# A nanobody against a DUF7673 protein from Thioalkalivibrio

The binder covers a mostly helical face of this DUF7673 family protein from an unclassified Thioalkalivibrio, where hydrophobic side chains lie beside an arginine, a histidine and a partly acidic loop.

Target: MNPATLEALNQLADAAESPTGQGRHVRLFLLGLFNGQEFPFDLTRLRVIDPDLQVAALRVLAFDMRSGTEIDHWISGGAERLARWVRLEIHSQP

Starting nanobody: EVQLVESGGGLVQAGGSLRLSCAASGSTSGIILMGWYRQAPGKQRVVVASITTDGDPEYSNSVKGRFTISRDNAKNTVYLQMNSLKPEDTAVYYCWLLKGGIKFYWGQGTQVTVSS

The predicted pose of the binder on its target:
């Protein structure tokens, strides 16, 4: 993974930690990228996040579309961060 | 790859208790969460509880205070103690686990029926 894509992924991962509405949109984007069957993603959520996050999301998506590897391996904080994101979303549903 | 085997389901009167067990075997390295979900007839599945490898539990609001999730890391086994059971708890209960790469694995389920 090139440095610019890794920086974009880290920027998204950091944003995904936020309890804000924007943070949730970014978190759902990343979960959907990692497992779209379990976390289907509504693309319109990208319309309402900050422009720098929009650019980061497009960069990461473009890399993922060409890559044969799981990009979640590159996320800082690894398994604990992923588990926390999954729990935030699976327990938030009625 | 990973196999999940549930046990402990059955028929119980309202107010009663059941304890579900789920053992994971096969490729059990890299597990980051285990838990339970349930599906009542004609309804969508809903998460009941989850637990981290460190033993930190989380519950859906409908079961908080009544259900307790626990795990035995040495056996790769998760438990669900269900107390004060209500007819609305009637469902098939599925054990699940999450590995890195956001990969979910599910068991075949165990029926829990709570009679009034």

All structures and binding outcomes here are computed predictions, with no assay behind them. Numbering is sequential along each chain, not by an antibody scheme. Each step makes one mutation in the incumbent, the best design so far.

## CDR1 and CDR2 along the Arg87 helix

The first step, Y59W, replaces a CDR2 tyrosine that only grazes the target's His91. It renders the binder neither more nor less potent in the prediction. Tryptophan makes the same glancing contact, so the larger ring seems to find nothing extra.

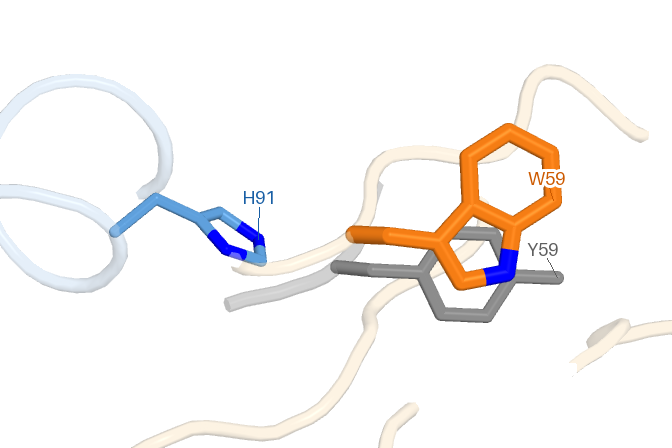
Y59W beside target His91, with the old side chain gray, the new one orange and target residues blue. Each close-up shows one of several predicted models, with close polar atoms joined by dashes; the discussion ignores those that don't recur across predictions.

L33F changes a CDR1 leucine resting against target Ala83, Val86 and Arg87. The way I read the prediction, it is a gain for binding, and it becomes the incumbent. The ring trades Val86 for Ile90. The binder's Ser50 gains a backbone hydrogen bond to Arg87 and its Leu98 reaches Ala83, while its Thr52 and Pro57 lose contacts with Arg87. The benefit may come from this general resettling.

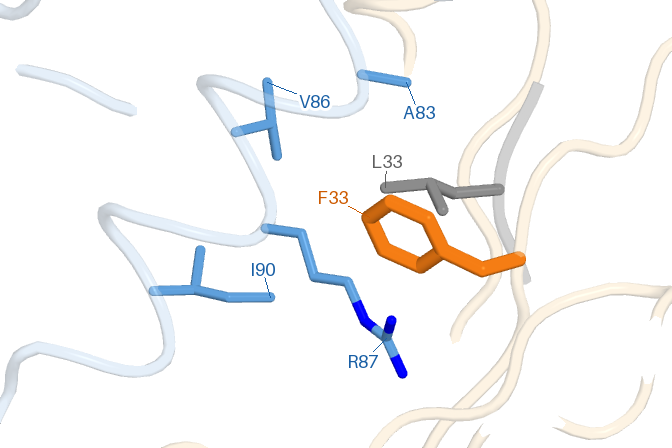
L33F with target Ala83, Val86, Arg87 and Ile90.

S50G removes the CDR2 hydroxyl of a residue that hydrogen-bonds to target Arg87 and His91. This binder is predicted to bind far more weakly than the incumbent. It cannot be placed reliably on the target, which suggests that the serine is a polar anchor.

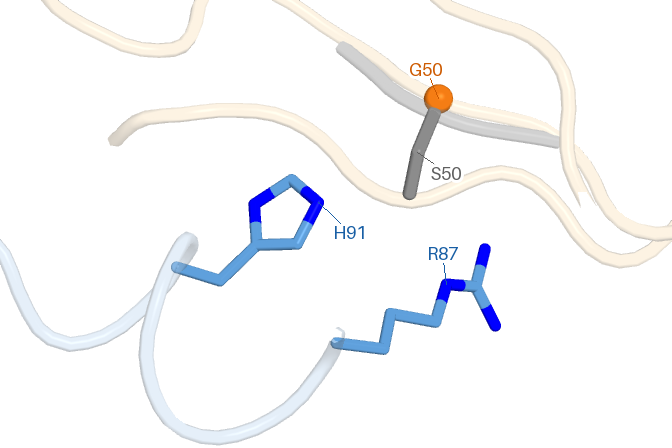
S50G laid onto the earlier design's pose, with target Arg87 and His91.

## CDR3 and CDR2 around the helical face

G100I adds a side chain where CDR3 just brushes target Ala79. If tested, it is expected to come out far behind the incumbent. No dependable binding geometry emerges. A bulky, beta-branched residue may be incompatible with the shape of this loop.

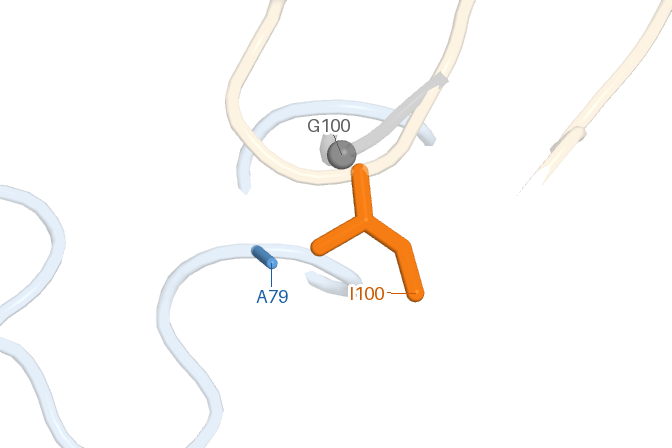
G100I near target Ala79.

E58L replaces a CDR2 glutamate that forms a salt bridge with target Arg87 and leans on His91. Provided the leucine is present, the binder's modelled hold loosens. It still touches both residues, but hydrophobic contact is probably a poor substitute for pairing the arginine's charge.

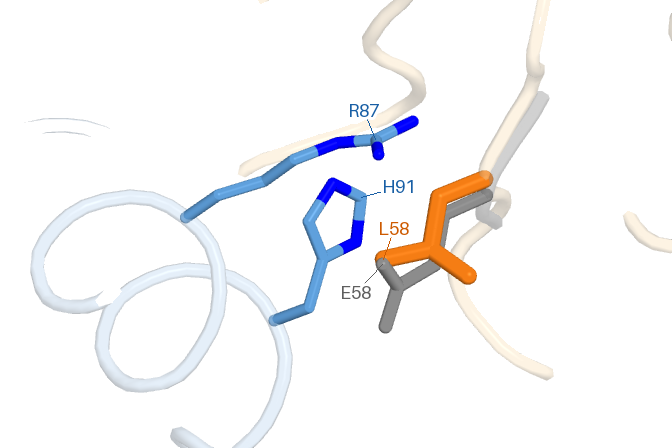
E58L with target Arg87 and His91.

L98F enlarges a CDR3 leucine lying against target Ala83 and Val86. With it, predicted affinity falls. The ring keeps those partners, and the binder's Phe33 now reaches Val86, so lost contact is not the explanation. Leucine's shape may simply fit better.

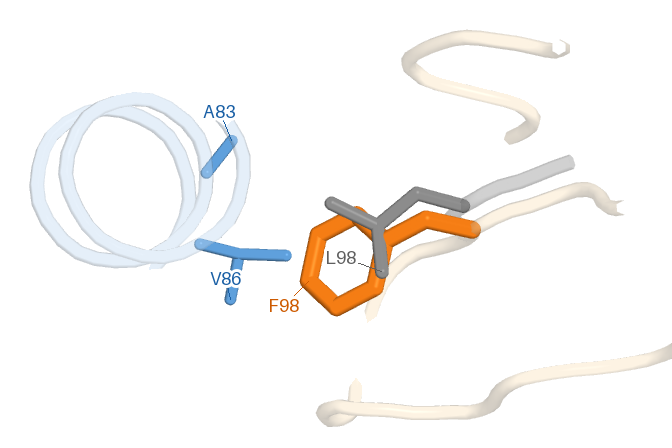
L98F with target Ala83 and Val86.

T52W alters a CDR2 threonine that now hardly meets target Arg87. It renders the binder far less potent in the prediction. The indole spreads across the target's Ala83, Arg84 and Arg87, and the binder's Ser50 presses against His91. I suspect the bulk disturbs the polar arrangement around Arg87 despite the added contact.

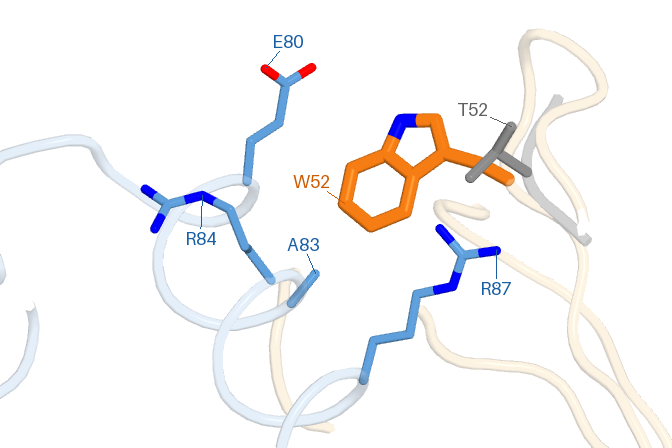
T52W with target Glu80, Ala83, Arg84 and Arg87.

## CDR3 near Phe34 and Ala79

I102L changes a CDR3 isoleucine that sits against target Phe34 and Asn35, with a backbone hydrogen bond to the latter. As I see it, this is a large predicted loss for binding. The complex no longer settles into a credible arrangement. Since the two residues are isomers, the position of the branch is the likely issue.

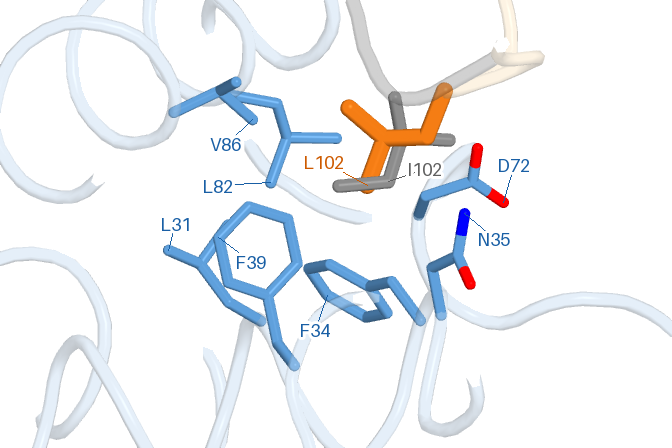
I102L among target Leu31, Phe34, Asn35, Phe39, Asp72, Leu82 and Val86.

G100N returns to the glycine that skims target Ala79. This binder is computed to bind about as strongly as the incumbent, which stays. Asparagine also just skims Ala79. It adopts glycine-like backbone angles much more readily than isoleucine does, which could explain the contrast.

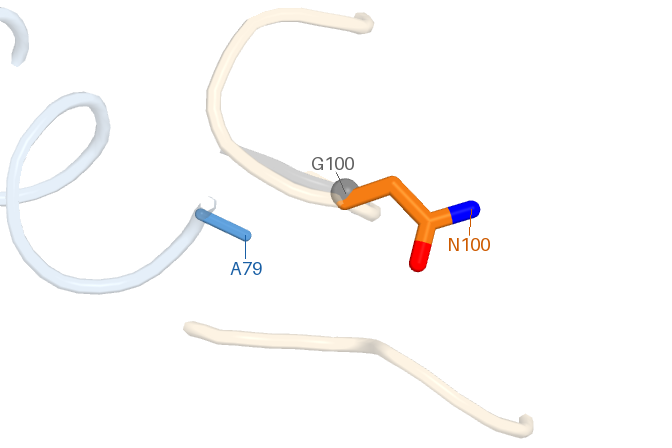
G100N near target Ala79.

## Around Ala83

I32Q replaces a CDR1 isoleucine in contact with target Ala79 and Ala83. If tested, it is expected to come out ahead, and it becomes the incumbent. Glutamine keeps both contacts and hydrogen-bonds to the backbone of Ala79, while the binder's Phe33 reaches Val86. A side chain with a nonpolar stem and a polar tip plausibly suits this spot.

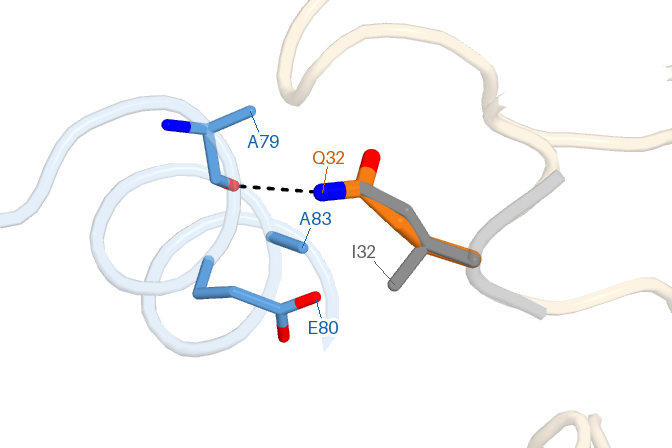
I32Q with target Ala79, Glu80 and Ala83.

L98M revisits the leucine against target Ala83 and Val86. With methionine present, the predicted grip slackens. Both contacts persist, and the binder's Thr52 and Ile102 pick up Arg87 and Val86 respectively, but its Gln32 loses the bond to Ala79. As with phenylalanine, I infer a poorer fit than leucine's.

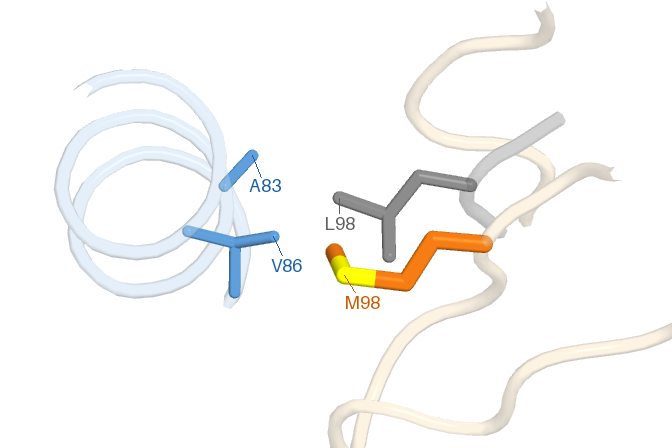
L98M with target Ala83 and Val86.

F33A removes the ring that covers target Ala83, Val86, Arg87 and Ile90. With it, computed affinity rises, and the alanine is carried forward. It scarcely reaches Arg87, but the binder's Thr52 now lies against that arginine, and its Gly101 forms a backbone-to-backbone hydrogen bond with Ala83. The bonds from Gln32 to Ala79 and the backbone bond between Ser50 and Arg87 disappear.

Phenylalanine beat leucine, and alanine now beats phenylalanine with Gln32 present, so size alone explains little. Position 33 may act mainly through how the neighboring loops seat.

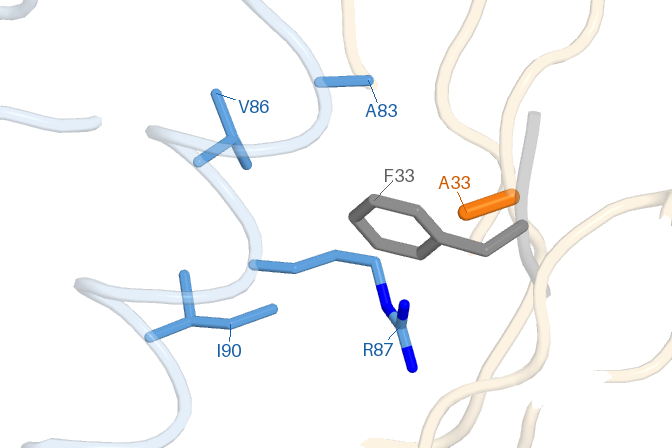
F33A with target Ala83, Val86, Arg87 and Ile90.

## CDR2 beside His91

Y59F takes the hydroxyl off the tyrosine at the fringe of target His91. It leaves predicted potency essentially unchanged, and tyrosine stays. The contact remains marginal, as it did with tryptophan, suggesting little preference among aromatic rings here.

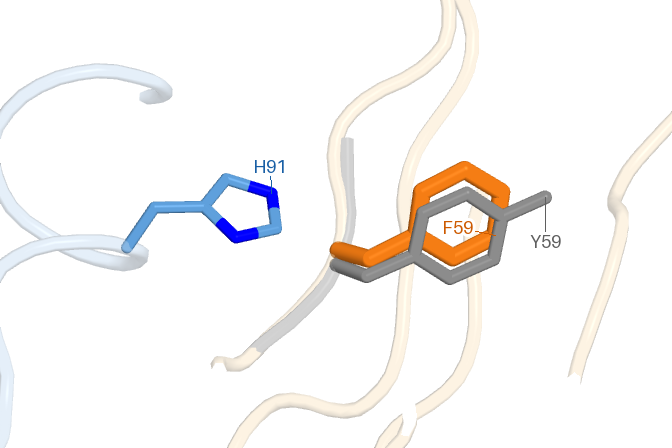
Y59F beside target His91.

S50N enlarges the serine that hydrogen-bonds to target Arg87 and His91. To my eye, the prediction is a heavy loss for binding. Asparagine keeps both bonds and presses on Arg87. The binder's Gln32 regains its bond to Ala79, Glu58 leans on Arg87 and Trp106 meets Glu38, but Gly101 loses its bond to Ala83. Taken with the glycine result, this suggests a site that needs a polar group and has little spare room.

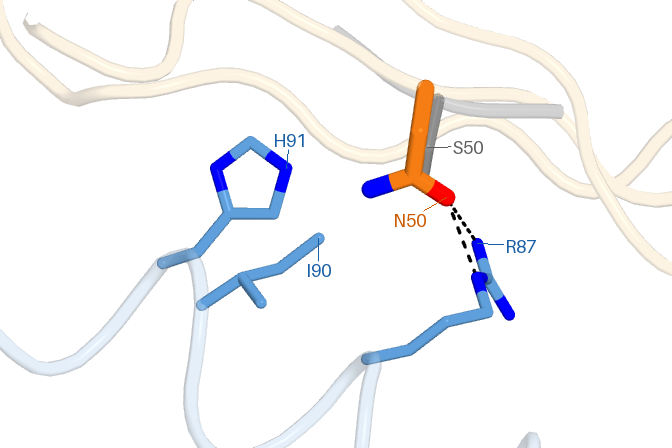
S50N with target Arg87, Ile90 and His91.

## The tip of CDR3

I102V shortens the isoleucine against target Phe34 and Asn35. This binder is predicted to bind about as well as the incumbent, and isoleucine is retained. Valine keeps the backbone bond to Asn35 and touches Phe34 and Leu82, while the binder's Ala33 meets Arg87. Valine shares the beta branch that leucine lacks, which may be why it is tolerated.

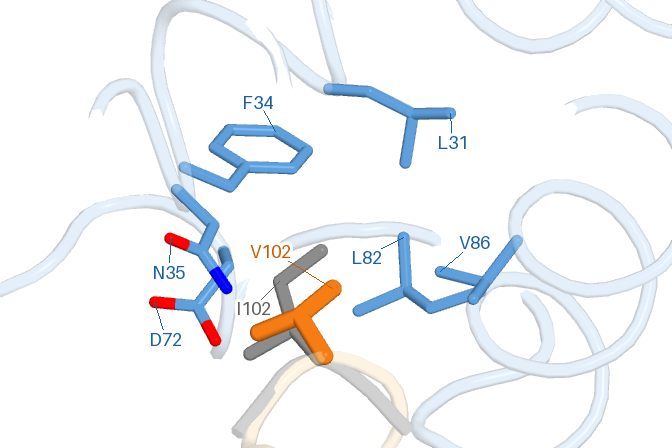
I102V among target Leu31, Phe34, Asn35, Asp72, Leu82 and Val86.

K103R exchanges a CDR3 lysine that has no lasting contact with the target. If tested, it is expected to finish level with the incumbent, which stands. Arginine finds no steady partner either, so the swap probably goes unfelt at the interface.

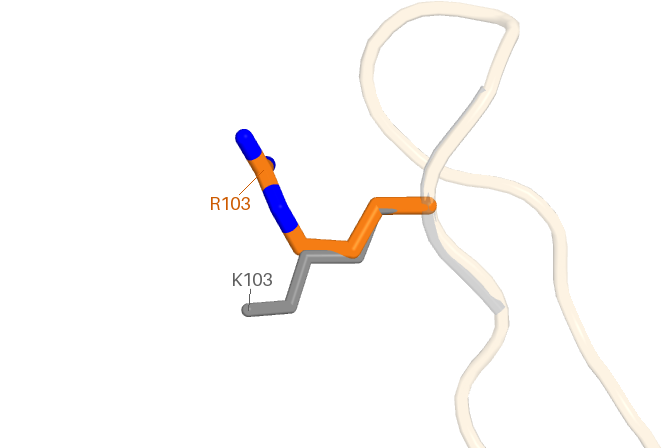
K103R, with no target residue close enough to be drawn.

## What the target asks of a binder

The best design carries I32Q+L33A relative to the start, with position 33 changed by way of phenylalanine. It is predicted to bind far better than the starting nanobody, through a confidently modelled interface.

Final nanobody: EVQLVESGGGLVQAGGSLRLSCAASGSTSGIQAMGWYRQAPGKQRVVVASITTDGDPEYSNSVKGRFTISRDNAKNTVYLQMNSLKPEDTAVYYCWLLKGGIKFYWGQGTQVTVSS

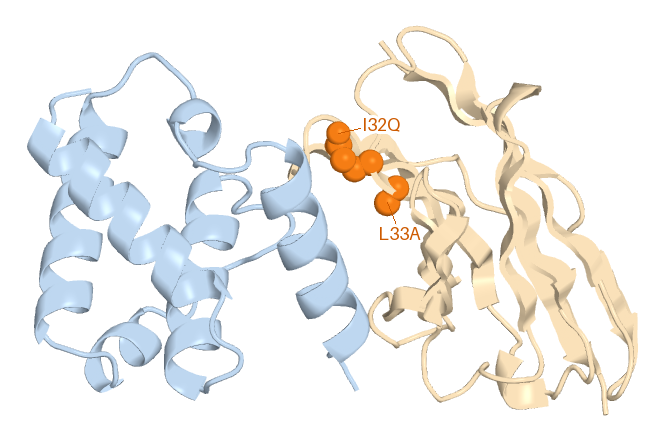
The final complex, with the target pale blue, the binder pale orange and the side chains that differ from the start as orange spheres.

The predictions favor a compact polar CDR2 around the target's Arg87 and His91: serine at binder position 50, a small residue such as threonine at 52, and an acid at 58, where glutamate joins Asp56 in pairing with the arginine. Over the target's Ala79, Ala83 and Val86, they favor glutamine at 32, alanine at 33 and leucine at 98. Position 102 prefers a beta-branched hydrophobe against target Phe34, and position 100 accepts glycine or asparagine.

The binder's Val47 and Trp96 cover target Ile90, and its Tyr37 and Phe104 meet the Glu38 loop, though none of these was varied. Conservative changes at 59 and 103 make little difference. The predictions argue against shrinking or enlarging Ser50, bulk at 52, losing the charge at 58, phenylalanine or methionine at 98, isoleucine at 100 and leucine at 102.